Biochemist: This site on a thioredoxin-dependent peroxiredoxin from Chloroflexota is mostly loops, with exposed aromatic and aliphatic side chains among charged ones. How does a small helical binder cover the greasy parts while accommodating the charges?

The target is MTCASLISTVEEAADLSVEVGKQAPDFTLRDENNEKITLSELKGEPVVLMFYPLDFSPLCTTEHCSMRDSAHEQFAAAGARVYGISRDSRWTHHAFKEKENLPYSLLADMSGDVARAYGTWSEEAGVAERLTVVIGPDGVVRHLQRTENRGQERDHSESVAALQSASR

The starting 74-residue minibinder is WNFFSKSEIVNALFEKVKNFFKALKKLKKEGDKEELKDLIEDWKFLRKMAEFYGANEEVEEMIKKFDKYIKKII

This is the structural model for those sequences.
Amino acid sequence: MTCASLISTVEEAADLSVEVGKQAPDFTLRDENNEKITLSELKGEPVVLMFYPLDFSPLCTTEHCSMRDSAHEQFAAAGARVYGISRDSRWTHHAFKEKENLPYSLLADMSGDVARAYGTWSEEAGVAERLTVVIGPDGVVRHLQRTENRGQERDHSESVAALQSASR
Amino acid sequence: WNFFSKSEIVNALFEKVKNFFKALKKLKKEGDKEELKDLIEDWKFLRKMAEFYGANEEVEEMIKKFDKYIKKII
């Protein structure tokens, strides 16, 4: 086993599970209506994944409301489907989507396995962190938007601009 | 630092508890164990959150009532 082989293995396992220019990790999750959503079956349309810590928390609510009020319309105009992803159950997602009148589906990653595959799971807190992934119609990651910490609100306009460029 | 106040977490926990009761009402006649697994896991996480933010005393009565109700269904 060479040093290059060891380095490649570490990168694959730890820090490069999601990367601009590579196929987004596939998954199947249930939305708030218990319908299966499989990422690879959405090829043909751009997809925006918004990972976040927790339904009903104040900062997550603020981010969802700004998505609802502004960014979602721009993603939709570009033909993209938007999904929020957190560890909350579909029952909690259903209530949160109804209370905040969200126009997009929320996916239940209760095990955290999808967030781990995307490099956005906090083992300490047991929740996903704030990551937005813009995926082209070919399933390739076009943009990754991260915040520096869990308390920082993400600005959706960054990912809107990235999608508009990637739609071409 | 926790980026939530204790009162914000208590309010979020109240919303989650109300949703658990609504879900249980829909499911009680069906008895589907797979549908209940997700509800039970979400409940376990809610209890961990209460502990993490030091809100156990504020929500203890709700937790006791719901634990007893869940045990009857399982």
């Amino acid at each position: 086993m060479t040093c290059a082989s060891l380095i490649s293995t570490v990168e694959e396992a730890a820090d490069l599970s999601v990367e601009v220019g590579k196929q987004a990790p596939d998954f199947t999750l249930r939305d708030e209506n218990n319908e299966k959503i499989t990422l690879s079956e959405l090829k043909g349309e751009p997809v925006v994944l918004m990972f976040y810590p927790l339904d009903f928390s104040p900062l997550c609510t603020t981010e969802h409301c700004s998505m609802r009020d502004s960014a979602h319309e721009q993603f939709a105009a570009a033909g993209a489907r938007v999904y929020g992803i957190s560890r909350d159950s579909r029952w909690t997602h259903h209530a949160f989507k109804e209370k905040e009148n969200l126009p997009y589906s929320l996916l239940a990653d209760m095990s955290g396995d999808v967030a781990r595959a995307y490099g956005t799971w906090s083992e300490e807190a047991g929740v996903a962190e704030r990551l937005t992934v813009v995926i082209g119609p070919d399933g390739v990651v076009r943009h990754l938007q991260r915040t520096e910490n869990r308390g920082q609100e993400r600005d959706h306009s960054e990912s809107v601009a990235a999608l508009q460029s990637a739609s071409r | 630092w926790n980026f939530f106040s204790k009162s914000e977490i208590v309010n979020a926990l109240f919303e989650k508890v109300k949703n658990f009761f609504k879900a249980l009402k829909k499911l009680k006649k069906e008895g589907d164990k797979e549908e209940l697994k997700d509800l039970i896991e979400d409940w376990k996480f809610l209890r961990k959150m209460a502990e993490f933010y030091g809100a156990n005393e504020e929500v203890e009565e709700m937790i006791k009532k719901f634990d007893k109700y869940i045990k009857k269904i399982i």

Structural biologist: Its opening loop and first two helices face the site. All structures and binding outcomes here are computer predictions, not measurements.

Biochemist: What does F3M do in the binder's opening loop?

Structural biologist: Predicted binding is essentially unchanged. Phe3 lies against target Arg150, whereas methionine touches Pro53 instead. One nonpolar contact seems as good as the other, and the starting design stays.

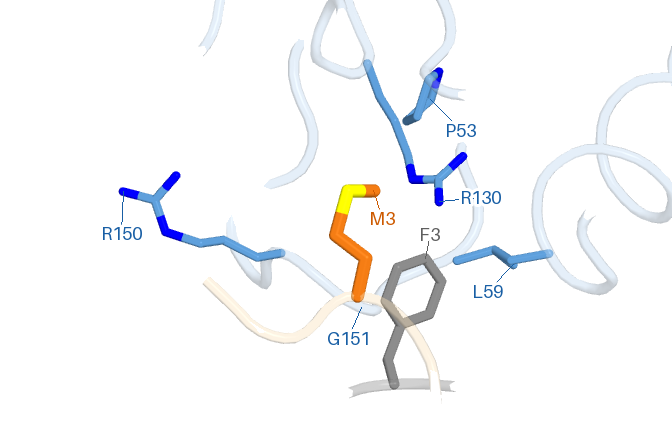
F3M near target Pro53 and Arg150, with the old side chain gray, the new one orange and target residues blue. The close-ups each come from a single predicted structure, whose polar contacts are dashed; the text counts only contacts that most of the models share.

Biochemist: And E8D, in the first helix?

Structural biologist: The calculation has no real preference. The shorter acid still rests on target Pro58, so Glu8 is kept.

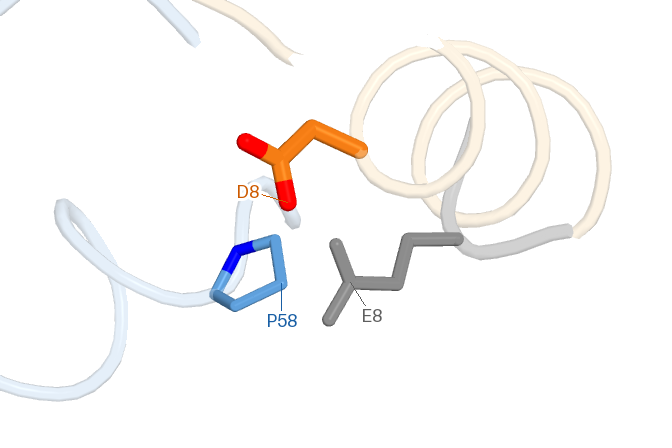
E8D beside target Pro58.

Biochemist: What about A12I, a turn further along?

Structural biologist: That variant is a better predicted binder. Alanine reaches only target Phe56, while isoleucine also meets Leu54 and Ser57, although binder Lys16 loses Leu54. The branched side chain probably covers this hydrophobic loop more fully. This becomes the current lead.

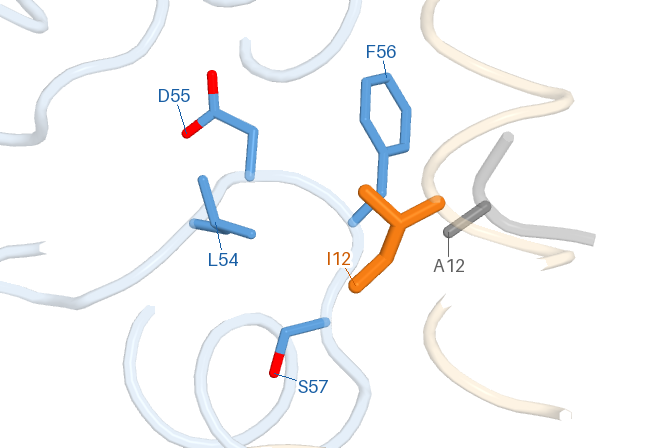
A12I with target Leu54, Phe56 and Ser57.

Biochemist: How does A23F fare, later in that helix?

Structural biologist: It comes out about level in the prediction. Alanine already touches target Trp91, and the ring adds His94 and Ala95 without evident benefit. Ala23 stays.

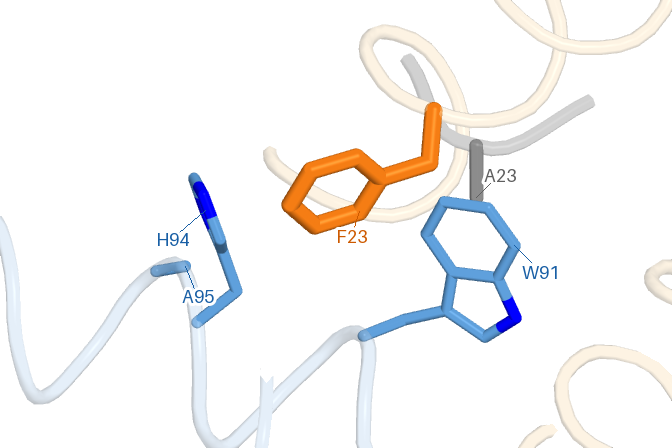
A23F with target Trp91, His94 and Ala95.

Biochemist: What happens with L13F/E15N/L39V/I63V, spread over all three helices?

Structural biologist: Predicted binding is improved, and all four swaps enter the current lead. Asn15 keeps the contact with target Phe56 but gives up glutamate's salt bridge to Lys99. Val39 touches target Trp91 as leucine does, and binder Lys16 gains Phe56. Positions 13 and 63 have no consistent target contact before or after. The contacts offer no clear explanation, and no single swap can take the credit.

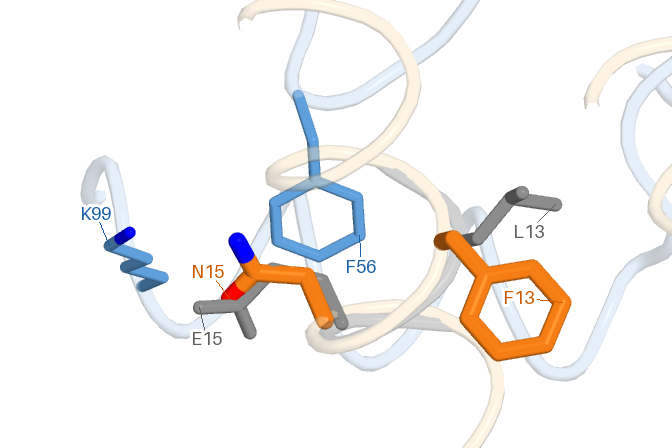
E15N and L13F, with target Phe56 and Lys99.

Biochemist: Does I12V make a difference?

Structural biologist: Hardly any to predicted binding. Isoleucine touches target Phe56 and Ser57 in this lead, and valine meets both plus Leu54. Either branched side chain apparently serves, and Ile12 remains.

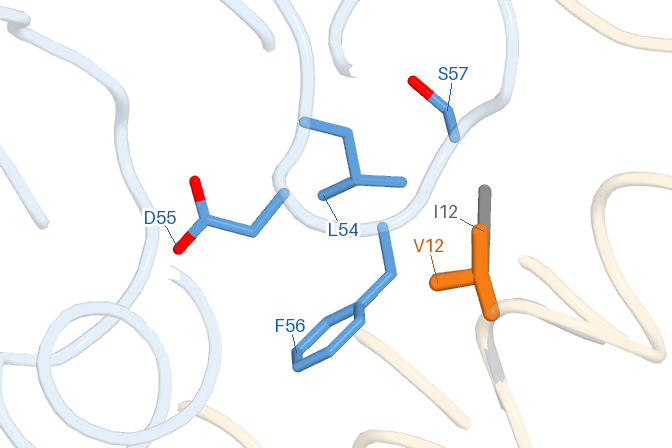
I12V with target Leu54, Phe56 and Ser57.

Biochemist: And F4N, back in the opening loop?

Structural biologist: It is strongly disfavored by the calculation. Phe4 sits against target Leu54 and Ser57, but asparagine finds no lasting partner. Its neighbor Phe3 also loses target Ser122, Ala125 and Val127. I infer that the ring anchors the loop in a way a small polar amide cannot, and it stays.

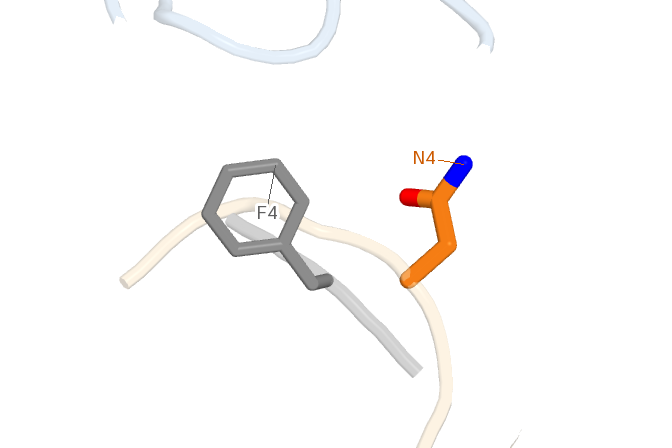
F4N, with the old binder laid onto the new pose and no target residue near enough to draw.

Biochemist: What does W1S do at the binder's tip?

Structural biologist: It comes out ahead in the prediction and joins the current lead. Tryptophan leans on target Glu124, whereas serine only grazes Glu124 and Ala125. Less contact hardly explains a gain, though a small polar residue may suit this acidic edge better than a bulky ring.

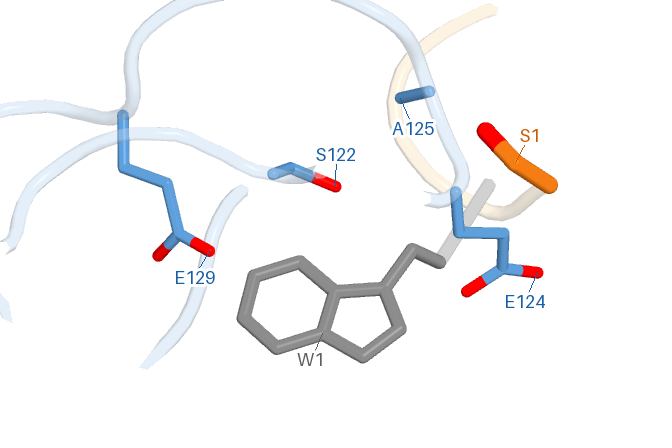
W1S near target Glu124 and Ala125.

Biochemist: How about F3D/F4N/N15F/E35I?

Structural biologist: That is a far poorer predicted binder, and it is dropped. In the current lead, Phe3 spreads across target Pro53, Ser122, Ala125, Val127, Glu129 and Arg150, and Phe4 touches Leu54. Neither polar replacement holds onto the target. Phe15 keeps target Phe56 and adds Lys99. In the second helix, Ile35 merely brushes target Arg90, losing glutamate's salt bridge to it, hydrogen bond to Asn34 and contact with Trp91. Binder Leu27 and Val39 also leave Trp91. F4N is very unfavorable in the calculation by itself, so the other swaps cannot be judged separately.

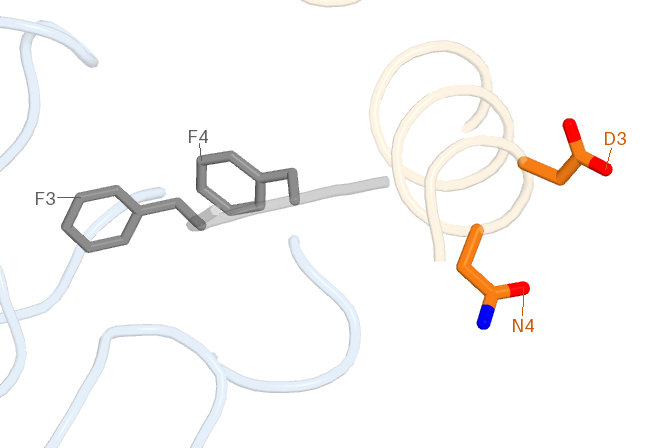
F3D and F4N, with the old binder laid onto the new pose and no target residue near enough to draw.

Biochemist: What about N19I/D38E, with a swap in each contacting helix?

Structural biologist: The pair is computed to be favorable and is carried forward. Asn19 touches only target Ala95, but isoleucine also reaches Phe56, Trp91 and Thr92, placing hydrocarbon against both aromatic rings. Position 38 trades contact with target Met110 for a salt bridge to Arg90, plausibly helped by glutamate's extra length. Elsewhere, binder Phe52 gains target Glu124, Lys16 loses Phe56, and Glu35 loses its hydrogen bond to Asn34. Either swap, or both, could be responsible.

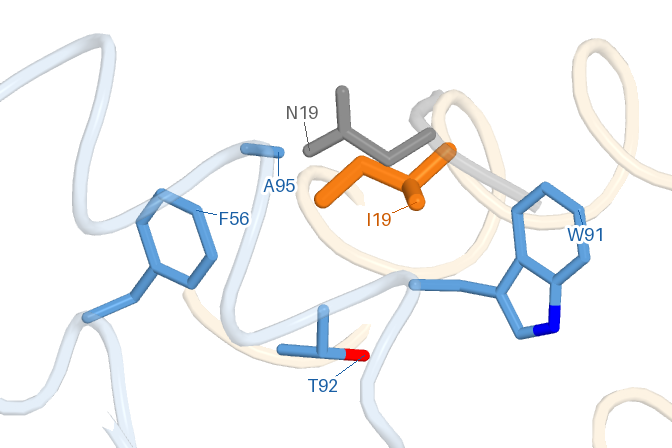
N19I with target Phe56, Trp91, Thr92 and Ala95.

Biochemist: And E8F/I12K/N15V/L27W, all along the first helix?

Structural biologist: Predicted binding is sharply reduced, so the lead stands. The variant has no reliable placement on the target, leaving no new contacts to interpret. The original residues touch target Pro58, the Leu54 to Ser57 loop, Phe56 and Trp91, respectively. Lysine's charge on that hydrophobic loop is a reasonable suspect, but nothing isolates it.

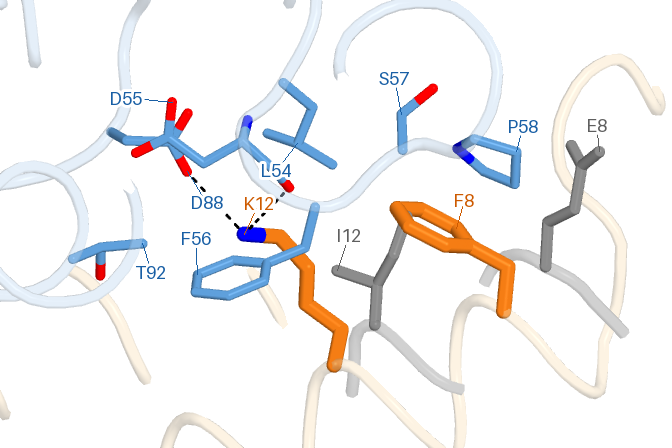
I12K and E8F, with target Leu54, Phe56, Ser57 and Pro58.

Biochemist: What does E8P do alone?

Structural biologist: It falls far behind in the prediction and is discarded. Proline scarcely reaches target Pro58, where glutamate rests, and binder Phe3 loses target Pro53, Ser122 and Ala125. Since aspartate is tolerated here, the backbone may be the problem: proline lacks an amide hydrogen and could distort the helix and the loop before it.

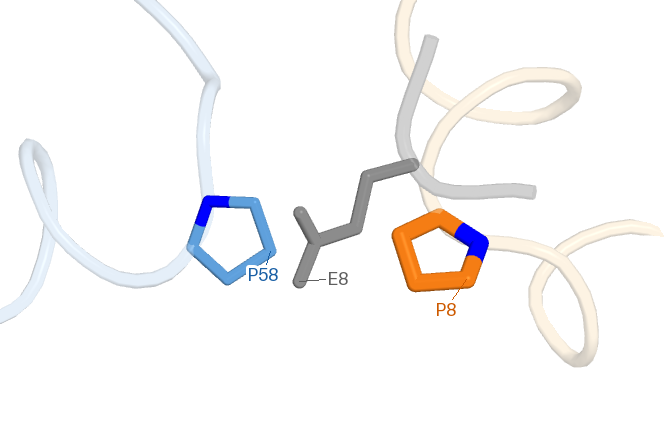
E8P beside target Pro58.

Biochemist: How does F3L compare?

Structural biologist: Predicted binding holds about steady, and Phe3 is retained. Of the ring's broad footprint, leucine keeps only target Arg150, while binder Phe45 gains Gly126. As with methionine, the ring seems dispensable. That also suggests that lost Phe3 contacts alone do not explain the F4N and E8P results.

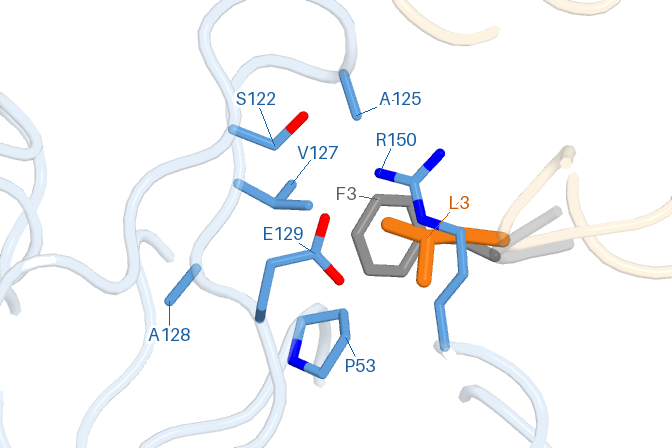
F3L with target Pro53, Val127 and Arg150.

Biochemist: What about S1Q/I12M/E35F/F45L?

Structural biologist: The combination is computed to be very unfavorable and is not kept. Gln1 makes a backbone hydrogen bond with target Arg150, which serine only skims. Met12 retains isoleucine's partners. Phe35 still touches target Arg90 and Trp91 but cannot form the salt bridge. Leu45 keeps target Arg87 while losing Leu54 and Val127, and binder Ile19 loses Thr92. The missing charge pair and reduced hydrophobic cover are plausible causes, though they cannot be separated.

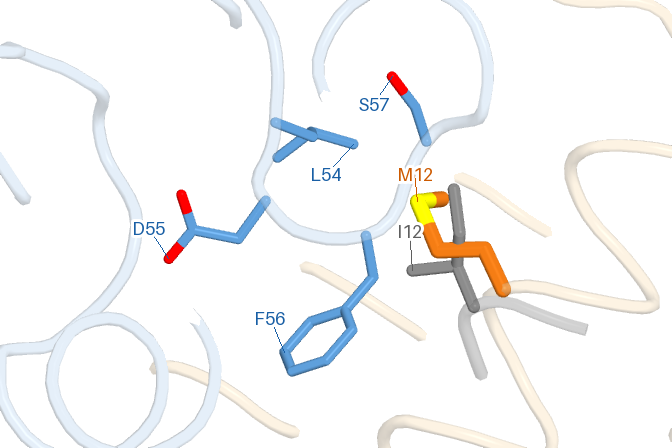
I12M with target Leu54, Phe56 and Ser57.

Biochemist: And N11Y, in the first helix?

Structural biologist: The prediction is about even. Asn11 has no regular partner, while tyrosine lies against target Phe56 and hydrogen bonds to Lys99. Binder Phe45 gains target Gly126, and Phe52 loses Glu124. The added contacts bring no apparent net gain, so Asn11 stays.

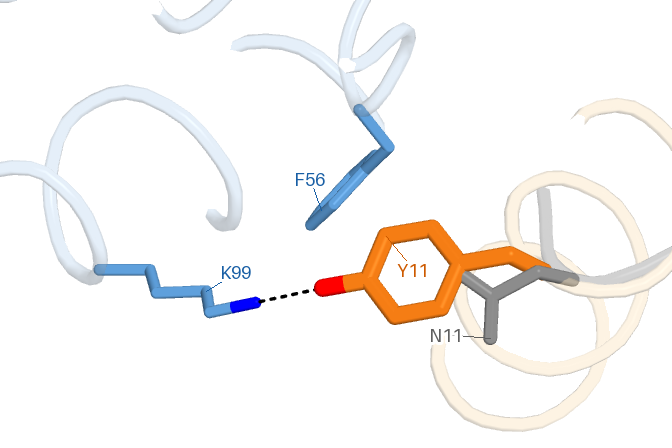
N11Y with target Phe56 and Lys99.

Biochemist: Which design is best overall?

Structural biologist: The one carrying W1S/A12I/L13F/E15N/N19I/D38E/L39V/I63V. It is a far better predicted binder than the start, with a confidently modelled interface.

Its sequence is SNFFSKSEIVNIFFNKVKIFFKALKKLKKEGDKEELKEVIEDWKFLRKMAEFYGANEEVEEMVKKFDKYIKKII

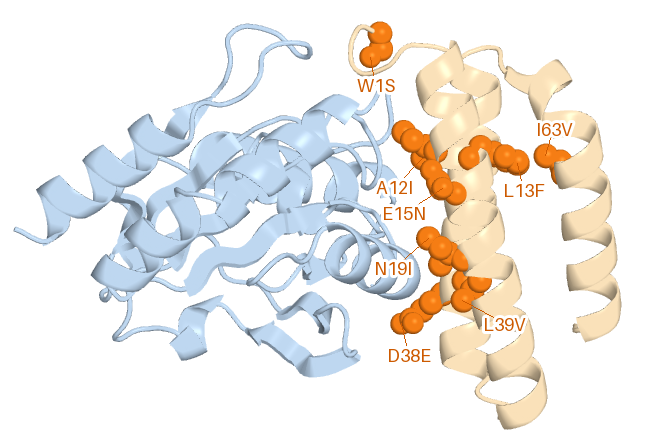
The final complex, with the target pale blue, the binder pale orange and side chains that differ from the start as orange spheres.

Biochemist: So what does this target want from a binder?

Structural biologist: The predictions favor hydrophobic cover around target Leu54, Phe56 and Trp91. The clearest evidence supports phenylalanine at binder position 4 and isoleucine or valine at 12. Isoleucine at 19 is favored together with glutamate at 38, which joins Glu35 in pairing with target Arg90. Serine is preferred to tryptophan at position 1, while position 3 accepts phenylalanine, methionine or leucine.

The modelled interface also uses binder Phe45 against target Leu54, Arg87 and Val127, and Ala23, Leu27 and Val39 against Trp91. Binder Lys16 pairs with target Asp88, and Asp42 hydrogen bonds to Ser89 and Thr92 despite Asp88's nearby like charge. Their individual contributions remain unknown.

The calculations argue against asparagine at position 4 and proline at 8. More tentatively, they discourage lysine at 12, removing the acid at 35 and shrinking Phe45. Extra aromatic rings at 11 or 23 add contacts without improving predicted binding.